Nanobody design against a DUF433 domain protein

Target, a DUF433 domain-containing protein from a Gemmataceae bacterium: MPERVEYEYLKPKRGSSYRQLCVNGRIRAEILYRKTIGLEPQSPAEVAQDYGLPIEAVLEAIHYCEHNQEVLEADRAMESASIRAHGLDRWPHAPKDYRPDP

Starting nanobody: EVQLVESGGGLVQPGGSLRLSCAASGRTDYTAVNGWFRQAPGKGRELVASILVGDGRTYYPDSVEGRFTISRDNAKRMVYLQMNSLRAEDTAVYYCAALVIDSSGRITTYWGQGTQVTVSS

Modelled complex:
């Protein structure tokens, strides 16, 4: 049985098809985590400032993601499959006569 | 909230190659699909390549399949279009696009300003 973990900020988002938890039921944990990794990582404090969140919420999201990589991978796969099933990769909403403003 | 800036367009001979670049800035975390479109004078805009951020799968219409390749560099927030075996009918303004799906499921497309590609002798 998985160990029970209590999260102060992370909660399931009602009606979401994503498996990962969301800060305050709104912001997927992966979004905050990805800001702290890569070639131009932000500190947890910088991410917290950018999103208007307590730093504890960002730290919780990071720790959650580090321990739940399989959930994140499943969510990315589900999103890609949904995009393909709905034809969004073929951009059905693109305007035919789009012109960028100068 | 996503800004896209294309570069790499120019004049090239038939059969030649060009690589277009697209620099993304702003809130790119919600981008689900990157794409390249083109618009020739007097014609509608058409999709020429797309790539899914989550799994890297690509789509190309028949007109460019085998000649064009889209790719991403996630760390640099760059999207590329490699165009080989160029033909006169590839002459167009090429636009980088980002399809964003926010946490509520709202879909928004952001566009670059475009870069001209001219294929001529």
């Amino acid at each position: 049985m998985p160990e029970r973990v209590e999260y102060e900020y992370l909660k399931p988002k009602r009606g979401s098809s994503y498996r990962q938890l969301c800060v305050n039921g709104r912001i997927r944990a992966e979004i905050l985590y990805r800001k702290t990794i890569g070639l131009e990582p932000q500190s947890p404090a910088e991410v917290a400032q950018d999103y208007g969140l307590p730093i504890e919420a960002v730290l919780e999201a990071i720790h959650y993601c580090e321990h739940n990589q399989e959930v994140l991978e499943a969510d990315r796969a589900m999103e890609s499959a949904s995009i393909r099933a709905h034809g969004l990769d073929r951009w059905p909403h693109a305007p035919k006569d789009y012109r960028p403003d100068p | 909230e996503v800004q896209l800036v294309e570069s790499g367009g120019g004049l090239v001979q038939p059969g030649g190659s060009l690589r277009l670049s697209c620099a993304a800035s702003g809130r790119t975390d919600y981008t689900a699909v990157n794409g390249w479109f083109r618009q020739a004078p007097g014609k509608g805009r058409e999709l020429v390549a797309s790539i899914l951020v989550g799994d890297g799968r690509t789509y190309y219409p028949d007109s460019v399949e085998g000649r064009f390749t889209i790719s991403r560099d996630n760390a640099k927030r760059m999207v590329y279009l490699q165009m080989n075996s160029l033909r006169a009918e590839d002459t167009a303004v090429y636009y980088c696009a980002a399809l964003v799906i926010d946490s509520s499921g709202r879909i928004t497309t952001y566009w670059g300003q475009g870069t001209q590609v001219t294929v001529s002798s």

The site spans helical target residues in the stretches E30 to K35 and E73 to R84, along with loop residues including K13, Y18, R28 and L88 to W91. Numbering is sequential along each chain, with no antibody scheme applied. Every structure and binding effect here is computed, and none is an experimental measurement.

The baseline is the best design so far, initially the starting nanobody, which the model cannot place reliably on the target.

The first candidate is L52->Y/A97->S/S103->K, in CDR2 and CDR3, where no contacts can yet be assigned. From what the model says, it likely diminishes binding. The added ring, hydroxyl and positive charge leave the placement unresolved, so contacts offer no explanation.

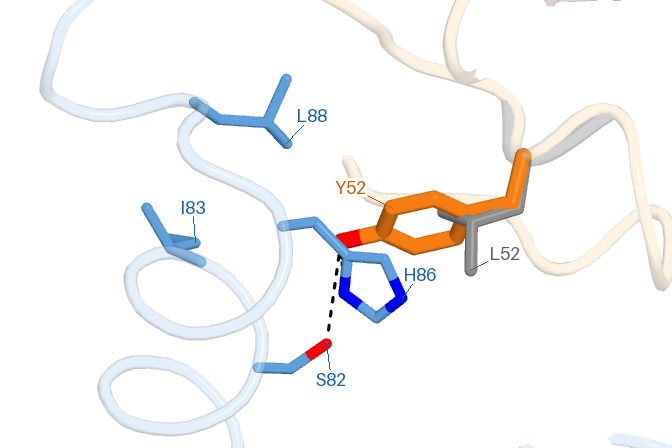
L52->Y near target S82, I83, H86 and L88, with the old binder overlaid on the new pose (old side chain gray, new orange, target blue). Throughout, dashed lines are the polar contacts of just the one model drawn; the text follows the consensus of the predictions, so the two can differ.

D29->L/L52->D removes an acid from CDR1 and adds one to CDR2, again with no known contacts to lose. When it is applied, binding should weaken. There is still no dependable pose from which to read a cause.

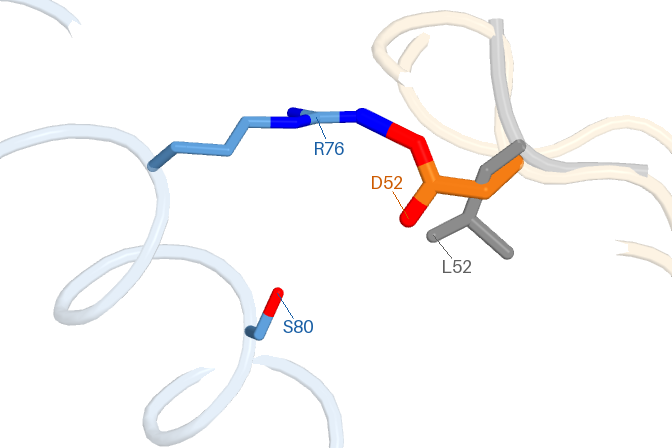
L52->D near target R76 and S80, with the old binder overlaid on the new pose.

G54->Y/R57->Y replaces two CDR2 residues that have no established partners. The predicted bottom line is improved binding. A defined pose emerges: binder Y54 hydrogen-bonds to target E73 and lies against R76 and A77, while binder Y57 rests on target R84. Tyrosine plausibly suits this helix because its ring can cover the long arginine side chains while its hydroxyl reaches an acid. The pair becomes the baseline.

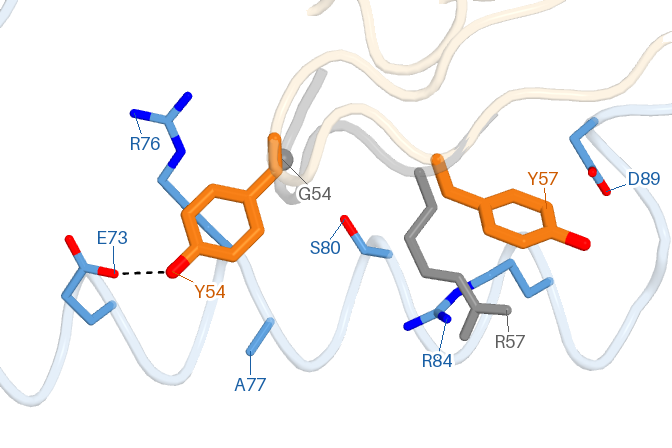
G54->Y/R57->Y with target E73, R76, A77, S80, R84 and D89.

S50->K/Y54->V also falls in CDR2. Binder S50 hydrogen-bonds to the backbone of target D89 and touches W91, and Y54 sits on target E73, R76 and A77. Relative to the baseline, this is predicted to be a poorer binder. The pose becomes uncertain, perhaps because lysine is too long for the serine's place or valine lacks the tyrosine's reach.

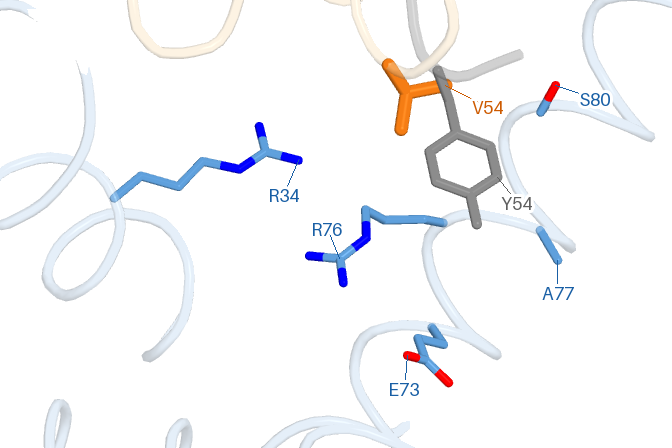
Y54->V with target R34, E73, R76, A77 and S80.

I101->R alters a CDR3 residue that leans on target I83. In the model, the change seems to hurt. No reliable placement remains, which suggests that a long, charged side chain fits badly beside this nonpolar spot.

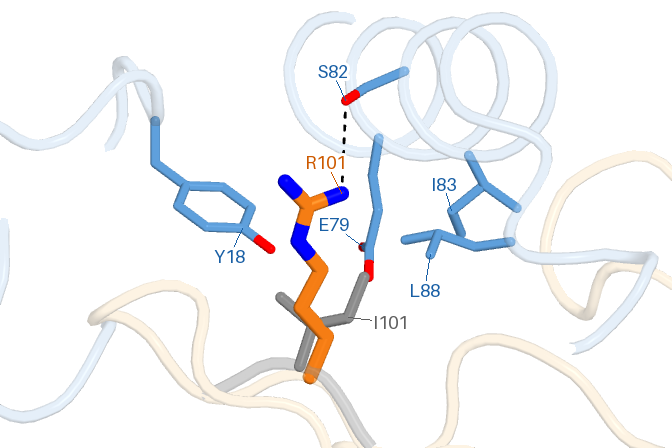
I101->R with target Y18, E79, S82, I83 and L88.

Next is V33->H/Y54->Q. Binder V33, in CDR1, touches target I83 and W91, and Y54 holds its place by target E73. Predicted binding worsens sharply, and the model no longer settles on a pose. Histidine may crowd a nonpolar contact, while glutamine keeps hydrogen-bonding capacity but gives up the ring. Either could be responsible.

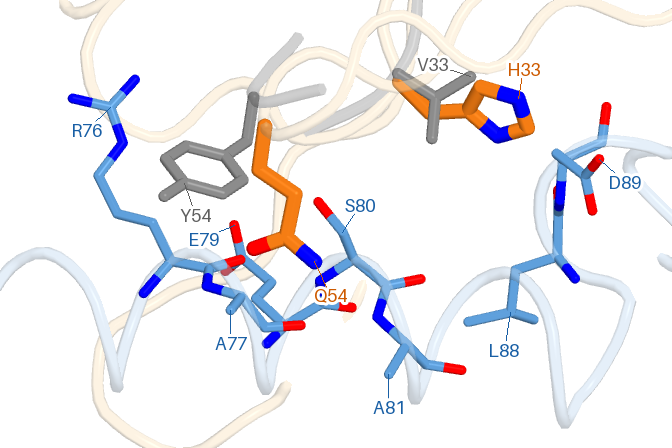
V33->H/Y54->Q near target R76, A77, E79, S80, A81, L88 and D89, with the variant overlaid on the earlier pose.

Y54->E/D55->E replaces the same tyrosine and lengthens binder D55, which forms a salt bridge with target R84. The model says this likely diminishes binding. The placement is again unclear. A glutamate at 54 may be repelled by target E73, and the longer acid at 55 may misalign the bridge.

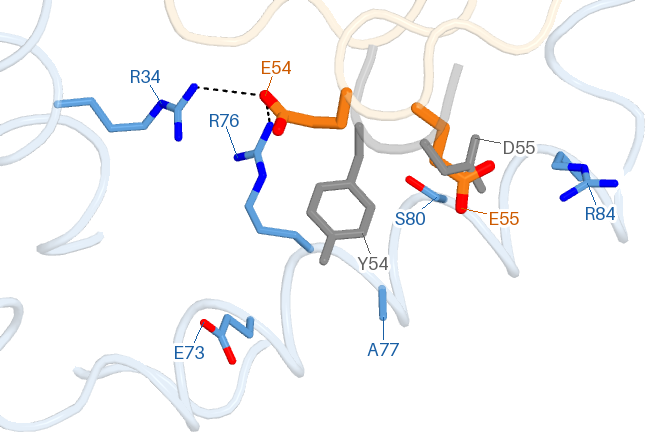
Y54->E/D55->E with target R34, E73, R76, A77, S80 and R84.

Y54->W/D55->H/Y59->R changes the CDR2 residues that meet target E73, R84 and R90, respectively. With it applied, predicted binding stays about the same, and the baseline is kept. The nanobody shifts: W54 lies on target R34, while H55 and R59 find no lasting partner. Binder L47, S50 and L52 lose contacts with target R90, D89 and S80, but binder I101 gains Y18 and E79, and binder S103 makes a backbone hydrogen bond to S16. These gains may offset the losses.

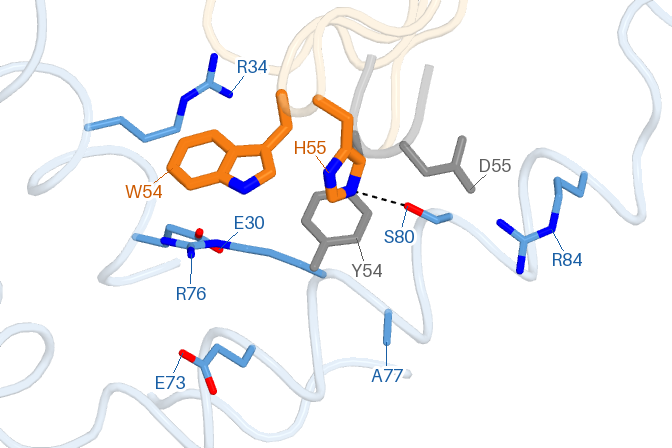
Y54->W/D55->H with target E30, R34, E73, R76, A77, S80 and R84.

S50->D/Y54->A/T109->F combines the CDR2 positions facing target D89 and E73 with CDR3 T109, which hydrogen-bonds to and rests on target W91. The computed bottom line is poorer binding. In a shifted pose, D50 bridges to target R84, A54 touches only R76, and F109 lies on W91 with a backbone hydrogen bond to Y98. Binder D29 and I101 gain contacts, while L47, L52 and R77 lose some. The new interactions apparently do not repay those given up, including the side-chain hydrogen bonds of all three replaced residues.

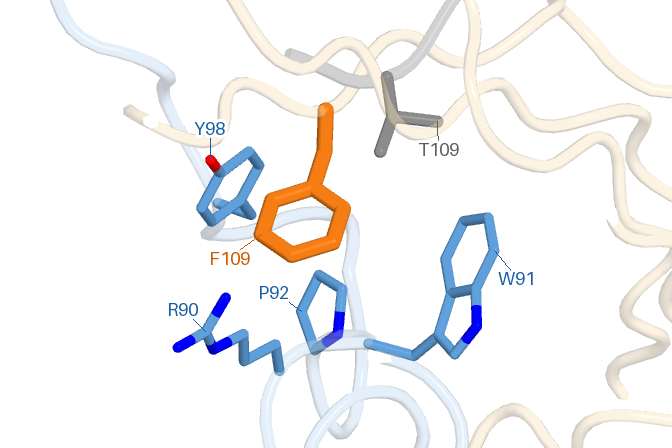
T109->F with target R90, W91, P92 and Y98.

G105->D adds a side chain at a CDR3 position with no persistent target contact. Relative to the baseline, it makes a better predicted binder. D105 forms salt bridges with target K13 and R28 and sits against Y18. Matching an acid to this basic patch probably outweighs the loss of the binder S50 contact with target W91 and the binder R77 bridge to target E40. The change carries forward.

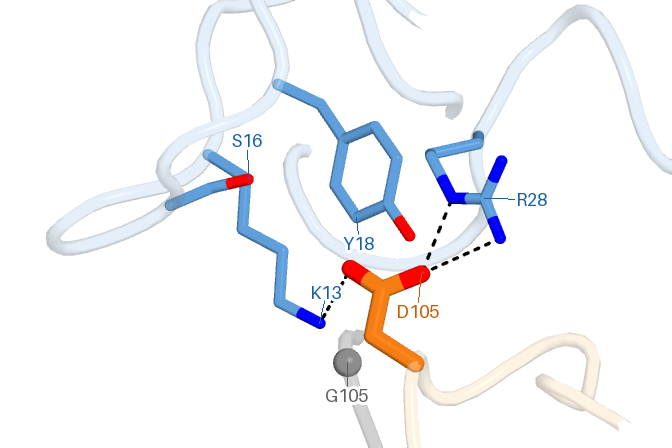
G105->D with target K13, S16, Y18 and R28, with the old binder overlaid on the new pose.

S50->T/Y54->I puts branched side chains in CDR2. Binder S50 still bonds to the target D89 backbone, and Y54 covers target E73, R76, A77 and S80. The pair seems to hurt badly in the model, which finds no trustworthy pose. Isoleucine cannot hydrogen-bond to E73, and even threonine's extra methyl may be awkward at 50, though the effects are not separated.

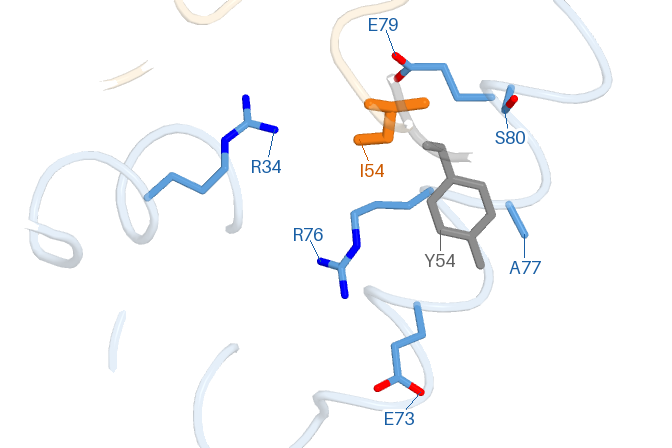
Y54->I with target R34, E73, R76, A77, E79 and S80.

Then comes S50->H/Y57->Q, replacing the residues that meet the target D89 backbone and R84. Computed binding falls steeply, and the placement dissolves. Histidine may be too bulky at 50, and glutamine offers R84 no aromatic face.

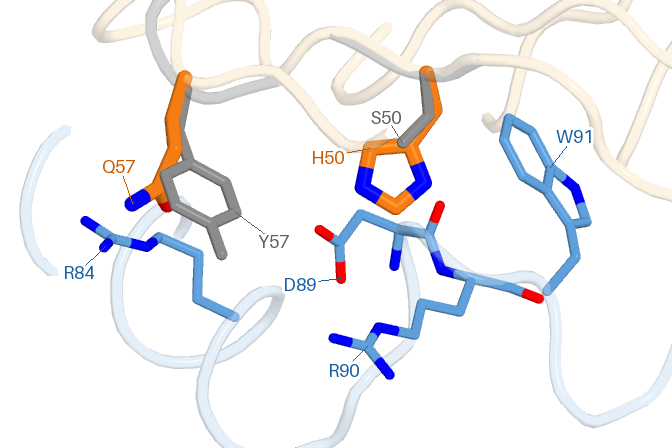
S50->H/Y57->Q near target R84, D89, R90 and W91, with the variant overlaid on the earlier pose.

R27->F/V33->A/I101->V spans CDR1 and CDR3. Binder R27 sits near the like-charged target K35, V33 touches target I83, D89 and W91, and I101 now rests on target E79. From what the model says, the set likely enhances binding. F27 has no regular partner, A33 only grazes D89 and W91, and V101 keeps E79. Binder L99 gains target I83, while binder L52 loses S80 and I83. Relief of charge repulsion is a plausible cause, as is extra room for L99. All three changes enter the baseline.

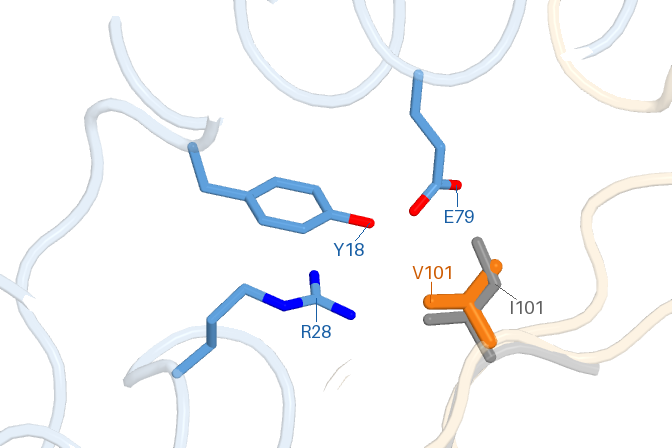
I101->V with target Y18, R28 and E79.

D29->E/V101->L lengthens two side chains. Binder D29 brushes target I31, R34, K35 and Y51, and V101 touches target E79. When the pair is applied, binding should weaken. E29 lies against target R34 and makes a backbone hydrogen bond to it, and L101 keeps E79, but binder L99 loses target I83. That lost nonpolar contact may be the cost.

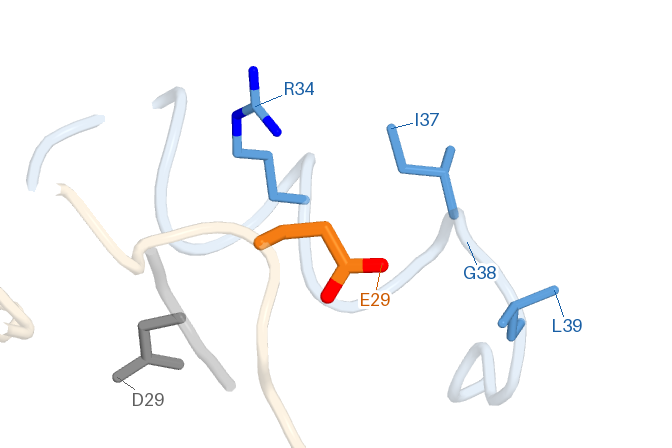
D29->E with target R34, I37, G38 and L39, with the old binder overlaid on the new pose.

V101->I restores the original residue where valine meets target E79. The predicted bottom line is essentially unchanged binding, so valine stays. Isoleucine makes the same contact, suggesting that the earlier three-change gain owes more to F27, A33 or both.

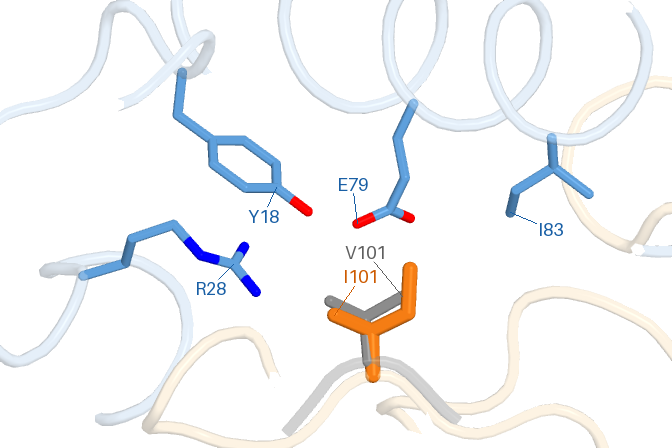
V101->I with target Y18, R28, E79 and I83.

Y30->F/T108->N removes a hydroxyl from CDR1 Y30, which lies on target I31 and R34, and alters CDR3 T108, which has no steady partner. Relative to the baseline, this is predicted to be a far better binder. F30 now reaches target E30 and R76 as well, binder F27 settles onto R34, and binder D29 gains a backbone hydrogen bond to R76. N108 stays out of contact. Losing the hydroxyl may let CDR1 seat more closely, although neither change is tested alone. Both are kept.

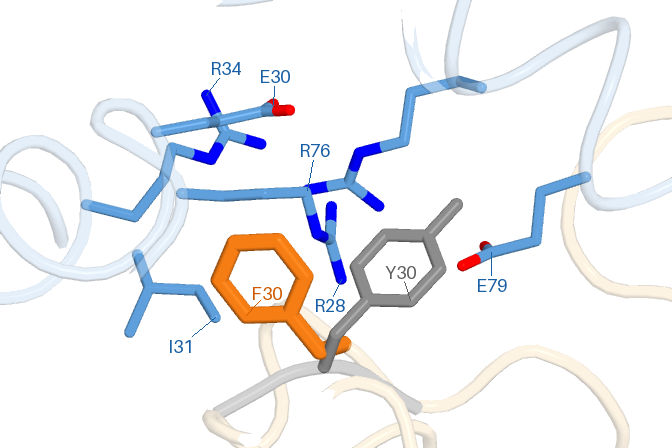
Y30->F with target R28, E30, I31, R34, R76 and E79.

The best design carries R27->F/Y30->F/V33->A/G54->Y/R57->Y/I101->V/G105->D/T108->N. It is predicted to bind far better than the start, with a confidently modelled interface.

Final nanobody: EVQLVESGGGLVQPGGSLRLSCAASGFTDFTAANGWFRQAPGKGRELVASILVYDGYTYYPDSVEGRFTISRDNAKRMVYLQMNSLRAEDTAVYYCAALVVDSSDRINTYWGQGTQVTVSS

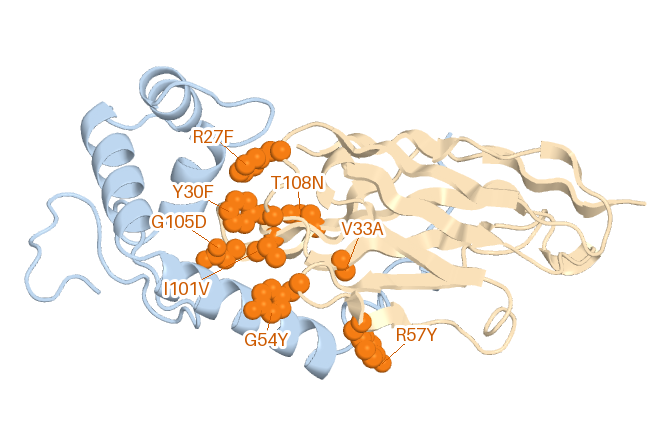
The final complex, with the target pale blue, the binder pale orange and side chains that differ from the start as orange spheres.

The predictions favor aromatic rings against this target's long, charged side chains: binder F27 on R34 and K35, F30 around I31, R34 and R76, Y54 on E73 and R76, Y57 on R84, and Y59 on R90. They also favor an acid at binder 105, facing target K13 and R28. Target W91 gathers binder F37, L47, A97, L99 and the hydrogen-bonding T109, with L99 also covering target I83 and L88. Serine suits binder 50 beside the target D89 backbone, a small nonpolar residue fits at 33, and valine or isoleucine serves at 101.

The model argues against arginine at binder 101 and, less directly, a positive charge near target K35. Every candidate that replaces S50, or puts a nonaromatic residue in place of Y54, is predicted to bind worse. Those changes always come with others, so they are reasons for caution rather than firm rules.